Editing a nanobody against a DUF5655 protein

The target is a DUF5655 domain-containing protein from Streptomycetaceae, and this sequence may cover just one domain: MLTRNPAAEQFVAFLEETTSWPNAALHGVKRKTHQEGEPLDYSDYLRLRRQGSQLGGFAYVYADTGVVNLRLNYDSDAATLHGIAPDAYLVPKGHRAYRVSVQITDEDTLRQALELAEMAYKLT

Its site combines a helix, running through F11, V12, E16 and S20, with strands and loops around L26, D41 and Q51.

The binder is a nanobody, which starts as: QLQLVESGGGLVQAGGSMRLSCAASGTSFGFYVGWHRQAPGKQRELVAKIVRDKTNYDDSVKGRFTISRDNTKNTVYLQMNSLKVEDTAVYYCAALIFTGTVREYWGQGTQVTVSS

Structure prediction before any mutation:
């Protein structure tokens, strides 16, 4: 059951830490192609939420790539974000609220993704 | 495939105690297990969770509810003390399994009814 993600260990560590935060939980995002009566399959991506918060979600995560799309403001905060995560980038059209992307590929990018995710979590 | 079966629900008087169990079969629990509840007319909400070795509780149940797991029995528990009428709900066990992707599994639920 090995993932194609070359940094699967680091990605799991990201999930363990972020889901351990108060009221944080992963939620499946129902696929548009889901048919009534089928088991829900969240294999494409999951949403990190903070239960009870005003905004709700703070990240979308993709297990197969290790990509994390964060609810952060790239336009206003780009210099700060790149200071934390040099390879952070703007998410293309269609992810307006979740505009900052990082890919977890090693221990360094794991730490960077966690720091950015905590920023997003606190702003939720 | 992981299957989760909740048990231990029923009717209890306010102020009383009850212990819910969630037995897993098929595979072991992963790094994340949790209890959720859904009261009539409300959305399902997180009650308590274990993530690896850390526990967290919703504020409405802190000090009254305790989540625990017994890996030798492949079972997760929710000890509920000082129960209130507001705790009346269907309680669901949930688990996350990482098998190339993340999958979220739910039990069918067990009814808890707290009478005044």
């Amino acid at each position: 059951m090995l993932t194609r993600n070359p940094a699967a260990e680091q990605f799991v560590a990201f999930l363990e830490e972020t889901t351990s935060w108060p009221n944080a939980a992963l939620h499946g995002v129902k696929r548009k192609t889901h048919q009534e009566g089928e088991p829900l399959d969240y294999s494409d991506y999951l949403r990190l939420r903070r239960q009870g918060s005003q905004l709700g979600g703070f990240a979308y995560v993709y297990a197969d790539t290790g990509v994390v799309n964060l609810r952060l403001n790239y336009d206003s905060d780009a210099a700060t974000l790149h200071g934390i995560a040099p390879d952070a980038y703007l998410v293309p059209k269609g992810h307006r609220a979740y505009r900052v992307s990082v890919q977890i590929t090693d221990e360094d990018t794991l730490r960077q993704a966690l720091e950015l995710a905590e920023m997003a979590y606190k702003l939720t | 495939q992981l299957q989760l079966v909740e048990s231990g629900g029923g009717l209890v008087q306010a102020g009383g105690s009850m212990r819910l169990s969630c037995a897993a079969s098929g595979t072991s629990f992963g790094f994340y297990v949790g209890w959720h509840r859904q009261a009539p007319g409300k959305q399902r909400e997180l009650v308590a969770k274990i993530v690896r070795d850390k526990t967290n509780y919703d504020d409405s149940v802190k000090g009254r509810f305790t989540i625990s797991r017994d890996n030798t029995k492949n079972t997760v528990y929710l000890q509920m003390n000082s129960l209130k009428v507001e705790d009346t709900a269907v309680y669901y066990c949930a688990a996350l399994i990482f098998t190339g992707t993340v999958r979220e599994y739910w039990g069918q639920g067990t009814q808890v009814t707290v009478s005044s």

Numbering is sequential along each chain, with no antibody scheme, and residues below belong to the binder unless assigned to the target. All structures and binding effects here are computed, not measured, and may be mistaken. Each step edits the working design, the best one so far.

1. What does R52->A do in CDR2, where the arginine lies against E16 on the target helix and forms a salt bridge with it? It is predicted to impair binding severely, so the starting sequence remains the working design. The variant has no reliable pose, which suggests that this version of CDR2 depends on the arginine to position it.

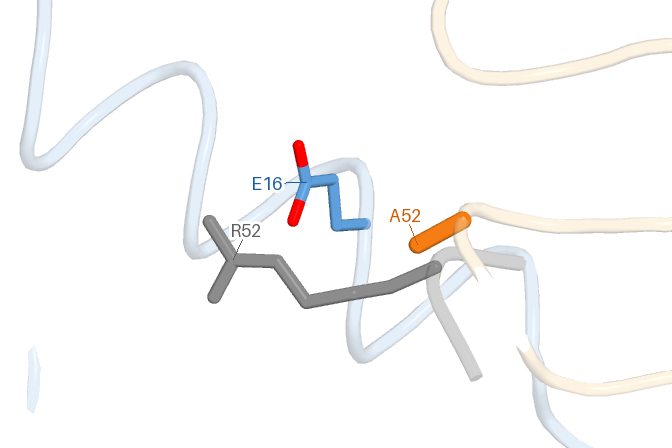
R52->A is shown beside target E16, with the old side chain gray, the new one orange and the target blue. Here and below, any dashes link polar atoms that lie close in one sampled model; the description keeps to bonds found in a majority of the models.

2. How does F98->Y fare in CDR3, where the phenylalanine touches target T3, A8, F11 and V12? It ranks about the same and is not kept. Tyrosine retains all but the contact with target T3, while E104 gains packing and a backbone hydrogen bond with target L40. Either ring seems able to cover this largely nonpolar patch.

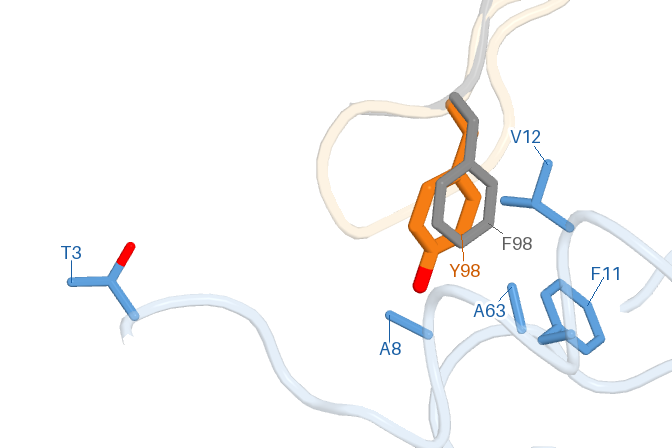
F98->Y is shown with target T3, A8, F11, V12 and A63.

3. Y32 in CDR1 rests on target T19, so what follows from Y32->R? The edit is computed to be strongly unfavorable and is dropped. No dependable pose emerges, perhaps because a long, charged side chain is hard to accommodate at this end of the target helix.

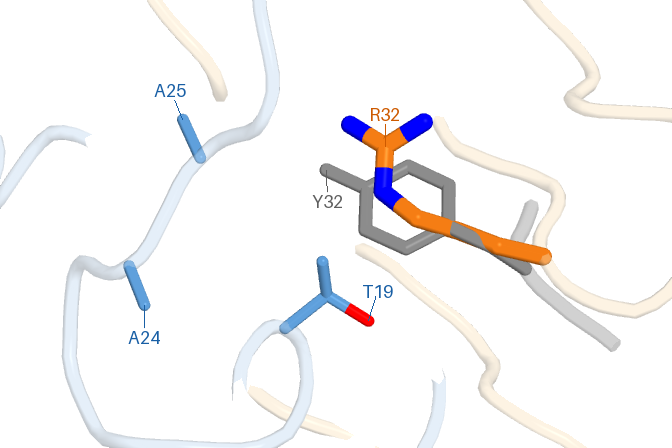
Y32->R appears near target T19, A24 and A25.

4. What about F31->L/F98->V, which replaces the CDR1 ring lying on target L15 and E16 and the CDR3 ring on target T3, A8, F11 and V12? The pair is expected to hurt and is set aside. The binder's placement becomes uncertain. Smaller side chains may cover too little of the helix, though neither edit can be blamed alone.

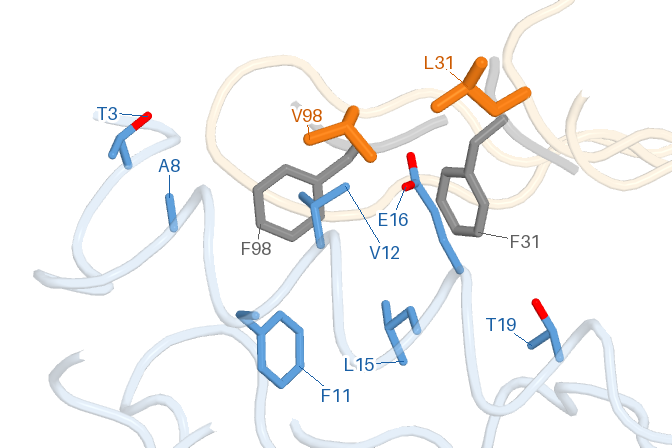
F31->L/F98->V is drawn with target residues including F11, V12, L15 and E16.

5. What happens with Y32->G/T99->A, which removes the ring on target T19 and trims a CDR3 residue with no lasting contact? The variant ranks about level, and the working design stays. Neither new residue holds on to the target, and R103 loses its salt bridge to target D41. Both that bridge and the tyrosine appear dispensable here.

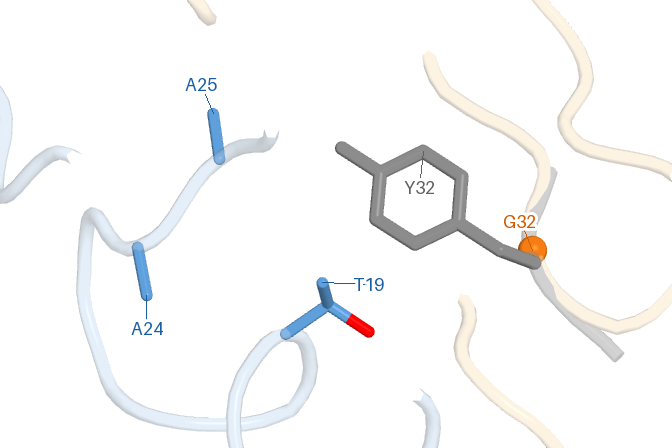
Y32->G is shown near target T19, A24 and A25.

6. V51 in CDR2 nestles against target E16, T19 and S20, so how does V51->T compare? It ranks lower and is not adopted. Without a trustworthy pose, the reason is a guess: threonine has nearly the shape of valine, but its hydroxyl may be costly to bury against the helix.

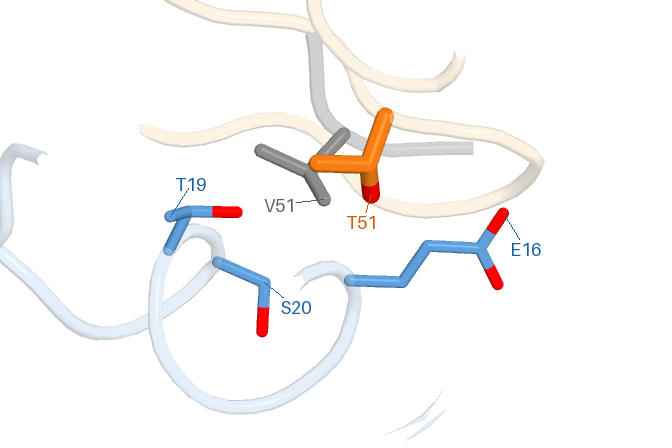
V51->T appears with target E16, T19 and S20.

7. What comes of G100->L in CDR3, where the glycine backbone hydrogen-bonds to target T3? The edit is computed to be neutral and is left out. Leucine only grazes that threonine, while N56 in CDR2 gains contact with target P22 and a hydrogen bond to the backbone of target N23. The loss and the gains may offset each other.

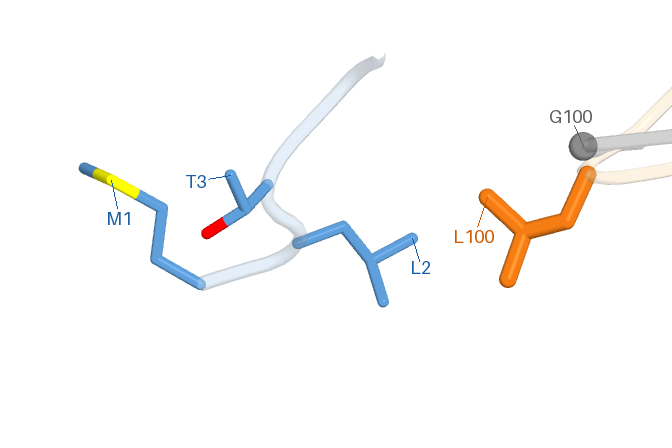
G100->L is drawn beside target M1, L2 and T3.

8. T99 has no consistent partner on the target, so what does T99->Y change? Predicted binding hardly moves, and threonine stays. The tyrosine finds no partner either, although N56 bonds to the backbone of target N23. Together with the earlier alanine, this suggests that position 99 contributes little to the interface.

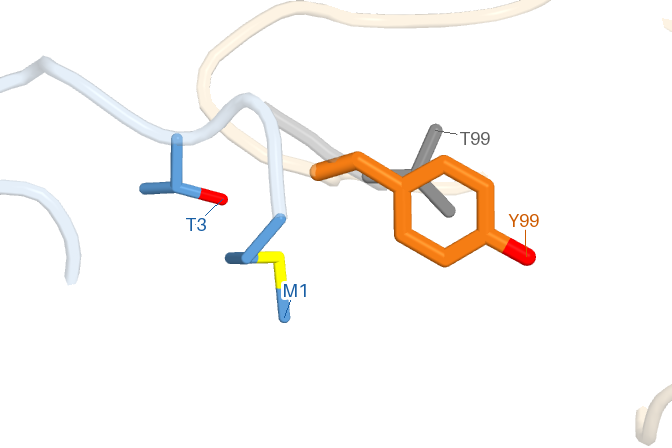
T99->Y is shown with target M1 and T3.

9. How does R103->Y fare, given that this CDR3 arginine forms a salt bridge with target D41? It is expected to make little difference and is not carried forward. Tyrosine leans on the aspartate, V102 gains a backbone hydrogen bond with target Y42, and N56 engages target P22 and N23. These contacts may compensate for the missing charge pair.

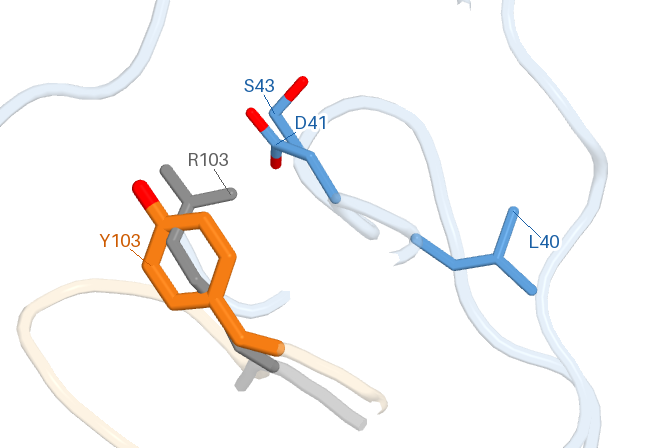
R103->Y appears beside target L40, D41 and S43.

10. What if Y32->T/R103->Q replaces both the ring on target T19 and the arginine paired with target D41? The combination is predicted to impair binding and is discarded. Neither new residue keeps a regular contact. Step 5 loses the same interactions at no evident cost, so the contacts alone do not explain this result.

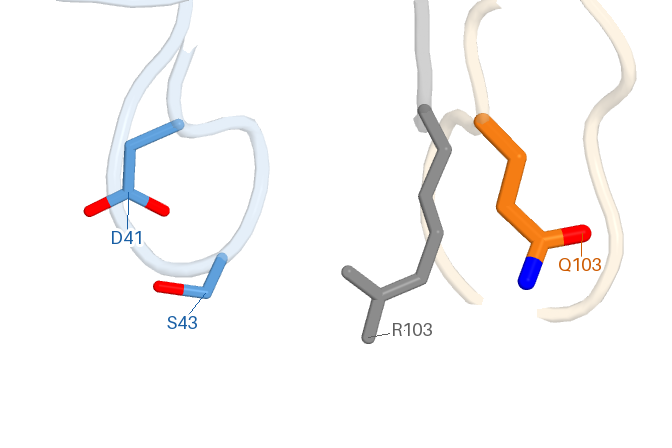
R103->Q is drawn with target D41 and S43.

11. K54 in CDR2 forms a salt bridge with target E17, and F98 covers target T3, A8, F11 and V12, so what does K54->R/F98->V do? It ranks higher and becomes the working design. R54 keeps the bridge and adds a hydrogen bond to target S20, V98 touches just target V12, and N56 engages target P22 and N23. Arginine's broader hydrogen-bonding group may seat CDR2 more securely, but neither edit is tested alone.

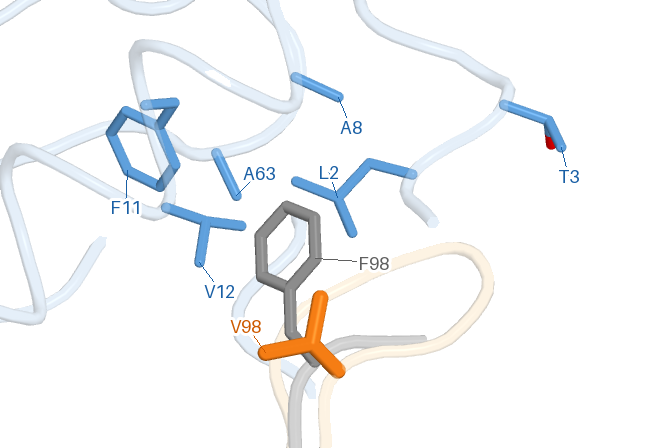
F98->V is shown with target residues including A8, F11 and V12.

12. How does V51->T behave in this new setting, with valine still against target E16, T19 and S20? Again it is computed to be unfavorable, and valine stays. Threonine touches only target E16, N56 trades target P22 and N23 for the backbone of target S20, and Y105 leaves target P39. New packing by K49 on target T19 and V98 on target F11 apparently cannot compensate. The spot seems to prefer a nonpolar side chain.

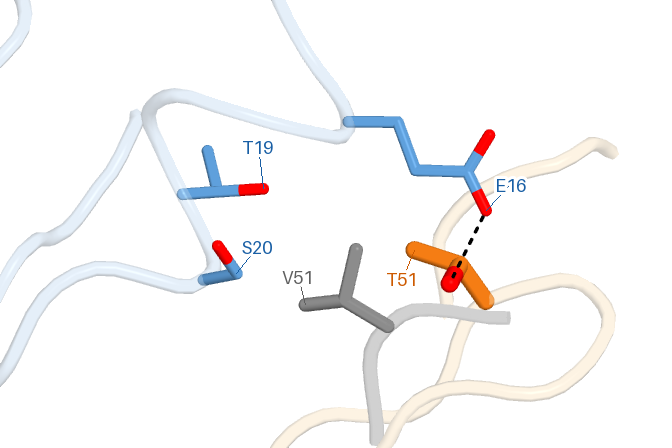
V51->T is drawn against target E16, T19 and S20.

13. What does R52->A do now, with the arginine still salt-bridged to target E16? This time it is expected to help, and it joins the working design. Alanine sits against the glutamate with no charge pairing. One reading of the reversal from step 1 is that R54 now steadies CDR2 and makes R52 unnecessary, although position 98 also differs between the two settings.

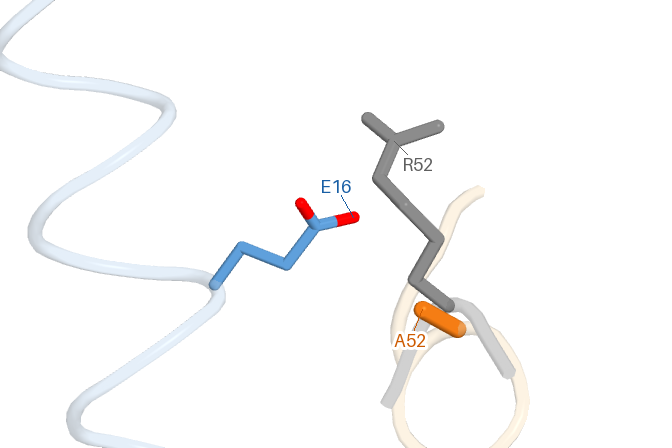
R52->A appears next to target E16.

14. N56 touches target P22 and bonds to the backbone of target N23, while V98 now just brushes target L2 and V12, so what follows from N56->F/V98->M? The variant ranks far lower and is dropped. It cannot be placed with confidence. Phenylalanine cannot make asparagine's side-chain hydrogen bond and may crowd the target loop, but methionine could share the blame.

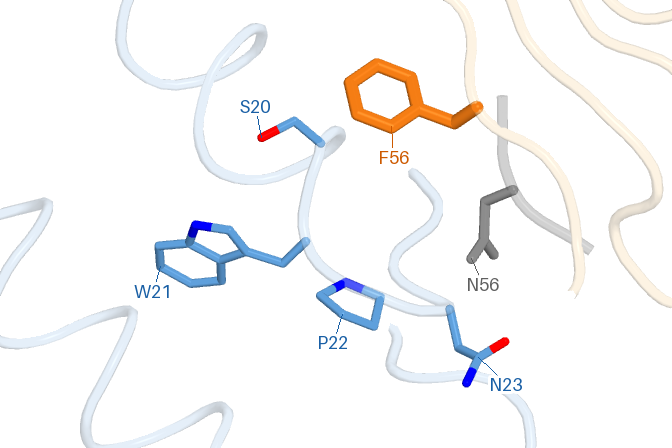
N56->F is shown with target S20, W21, P22 and N23.

15. What is the effect of T101->L/R103->E in CDR3, where threonine hydrogen-bonds to target D41 and arginine lies against it in a salt bridge? The pair is expected to hurt badly and is rejected. L101 merely skims target Y42 and S43, and E103 target L40 and Y42. Backbone bonds from V102 to target Y42 and from E104 to target L40 disappear. Removing the aspartate's partners while adding a like charge nearby probably loosens the loop.

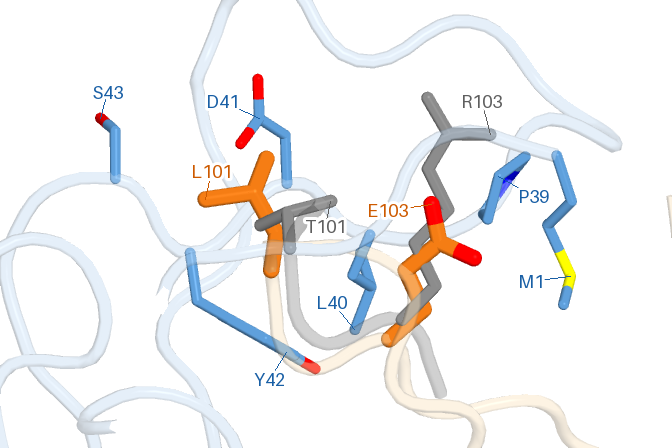
T101->L/R103->E is drawn with target residues including L40, D41, Y42 and S43.

16. Y105 at the end of CDR3 rests on target P39, so how does Y105->L compare? It is predicted to improve binding and enters the working design. Leucine has no persistent contact, but the pose shifts: Y32 and E104 reach target L26, and framework L46 meets target A25. Meanwhile N56 leaves target P22 and V102 leaves target Y42. The benefit is probably indirect, arising from a better fit on the target strand.

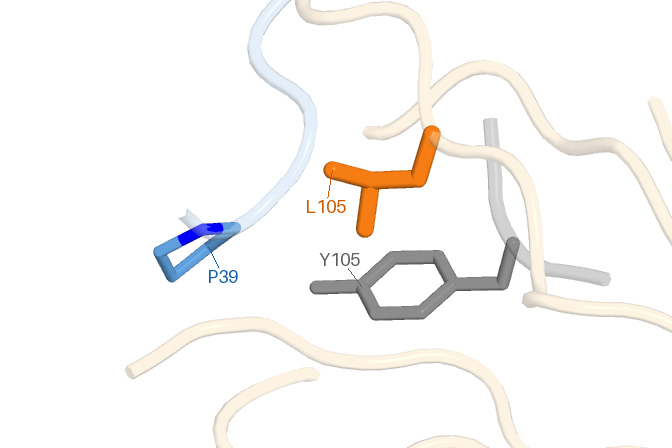
Y105->L appears beside target P39.

17. What does K49->F/N56->S do in CDR2, where lysine hydrogen-bonds to the backbone of target T19, W21 and A24, and asparagine now lacks a stable contact? It is computed to be highly unfavorable, so the working design stands. No convincing pose is found. The likeliest cause is that phenylalanine cannot donate hydrogen bonds to backbone carbonyls, though the serine's effect is not separated out.

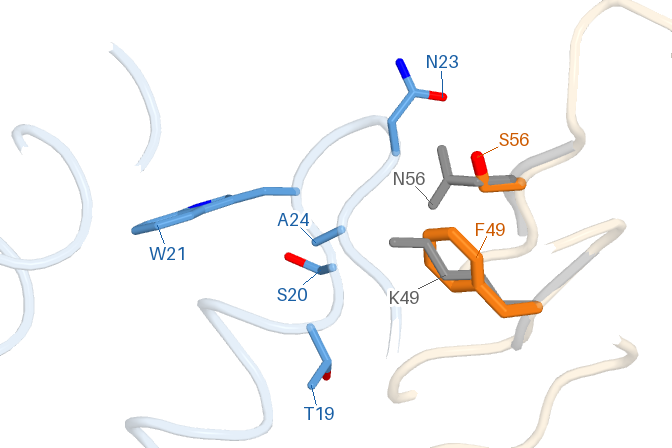
K49->F/N56->S is overlaid on the earlier design's pose, with target T19, S20, W21, N23 and A24.

The best design carries R52->A/K54->R/F98->V/Y105->L, ranks far higher than the start and has a confidently predicted interface. Its sequence is: QLQLVESGGGLVQAGGSMRLSCAASGTSFGFYVGWHRQAPGKQRELVAKIVADRTNYDDSVKGRFTISRDNTKNTVYLQMNSLKVEDTAVYYCAALIVTGTVRELWGQGTQVTVSS

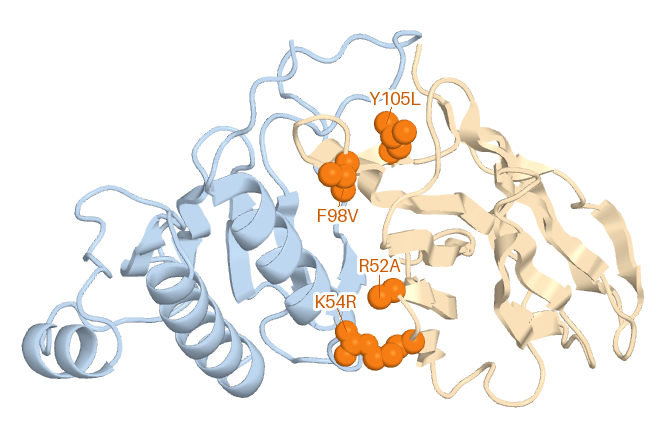
The final complex shows the target in pale blue, the binder in pale orange and the changed side chains as orange spheres.

Along the target helix, the predictions favor nonpolar side chains: F31, V98 and V102 around target F11, V12 and L15, and V51 and A52 by target E16. Alanine at 52 is favored only once R54 and V98 are present. Where the helix ends, they favor hydrogen-bond donors, with K49 reaching the target backbone and R54 reaching target S20.

Y32, L96, E104 and W106 supply sizeable side chains around target L26, in a pose favored with leucine at 105. R44, the L46 backbone and D58 add hydrogen bonds to target H27, R49 and Q51, though no step tests them. Beside target D41, arginine or tyrosine suits position 103, while positions 99 and 100 tolerate the changes tried without gain.

The predictions argue against threonine at 51 and arginine at 32. On the less certain evidence of paired edits, they also discourage phenylalanine at 49 or 56, shrinking F31, and replacing the partners of target D41 with a nonpolar and an acidic side chain.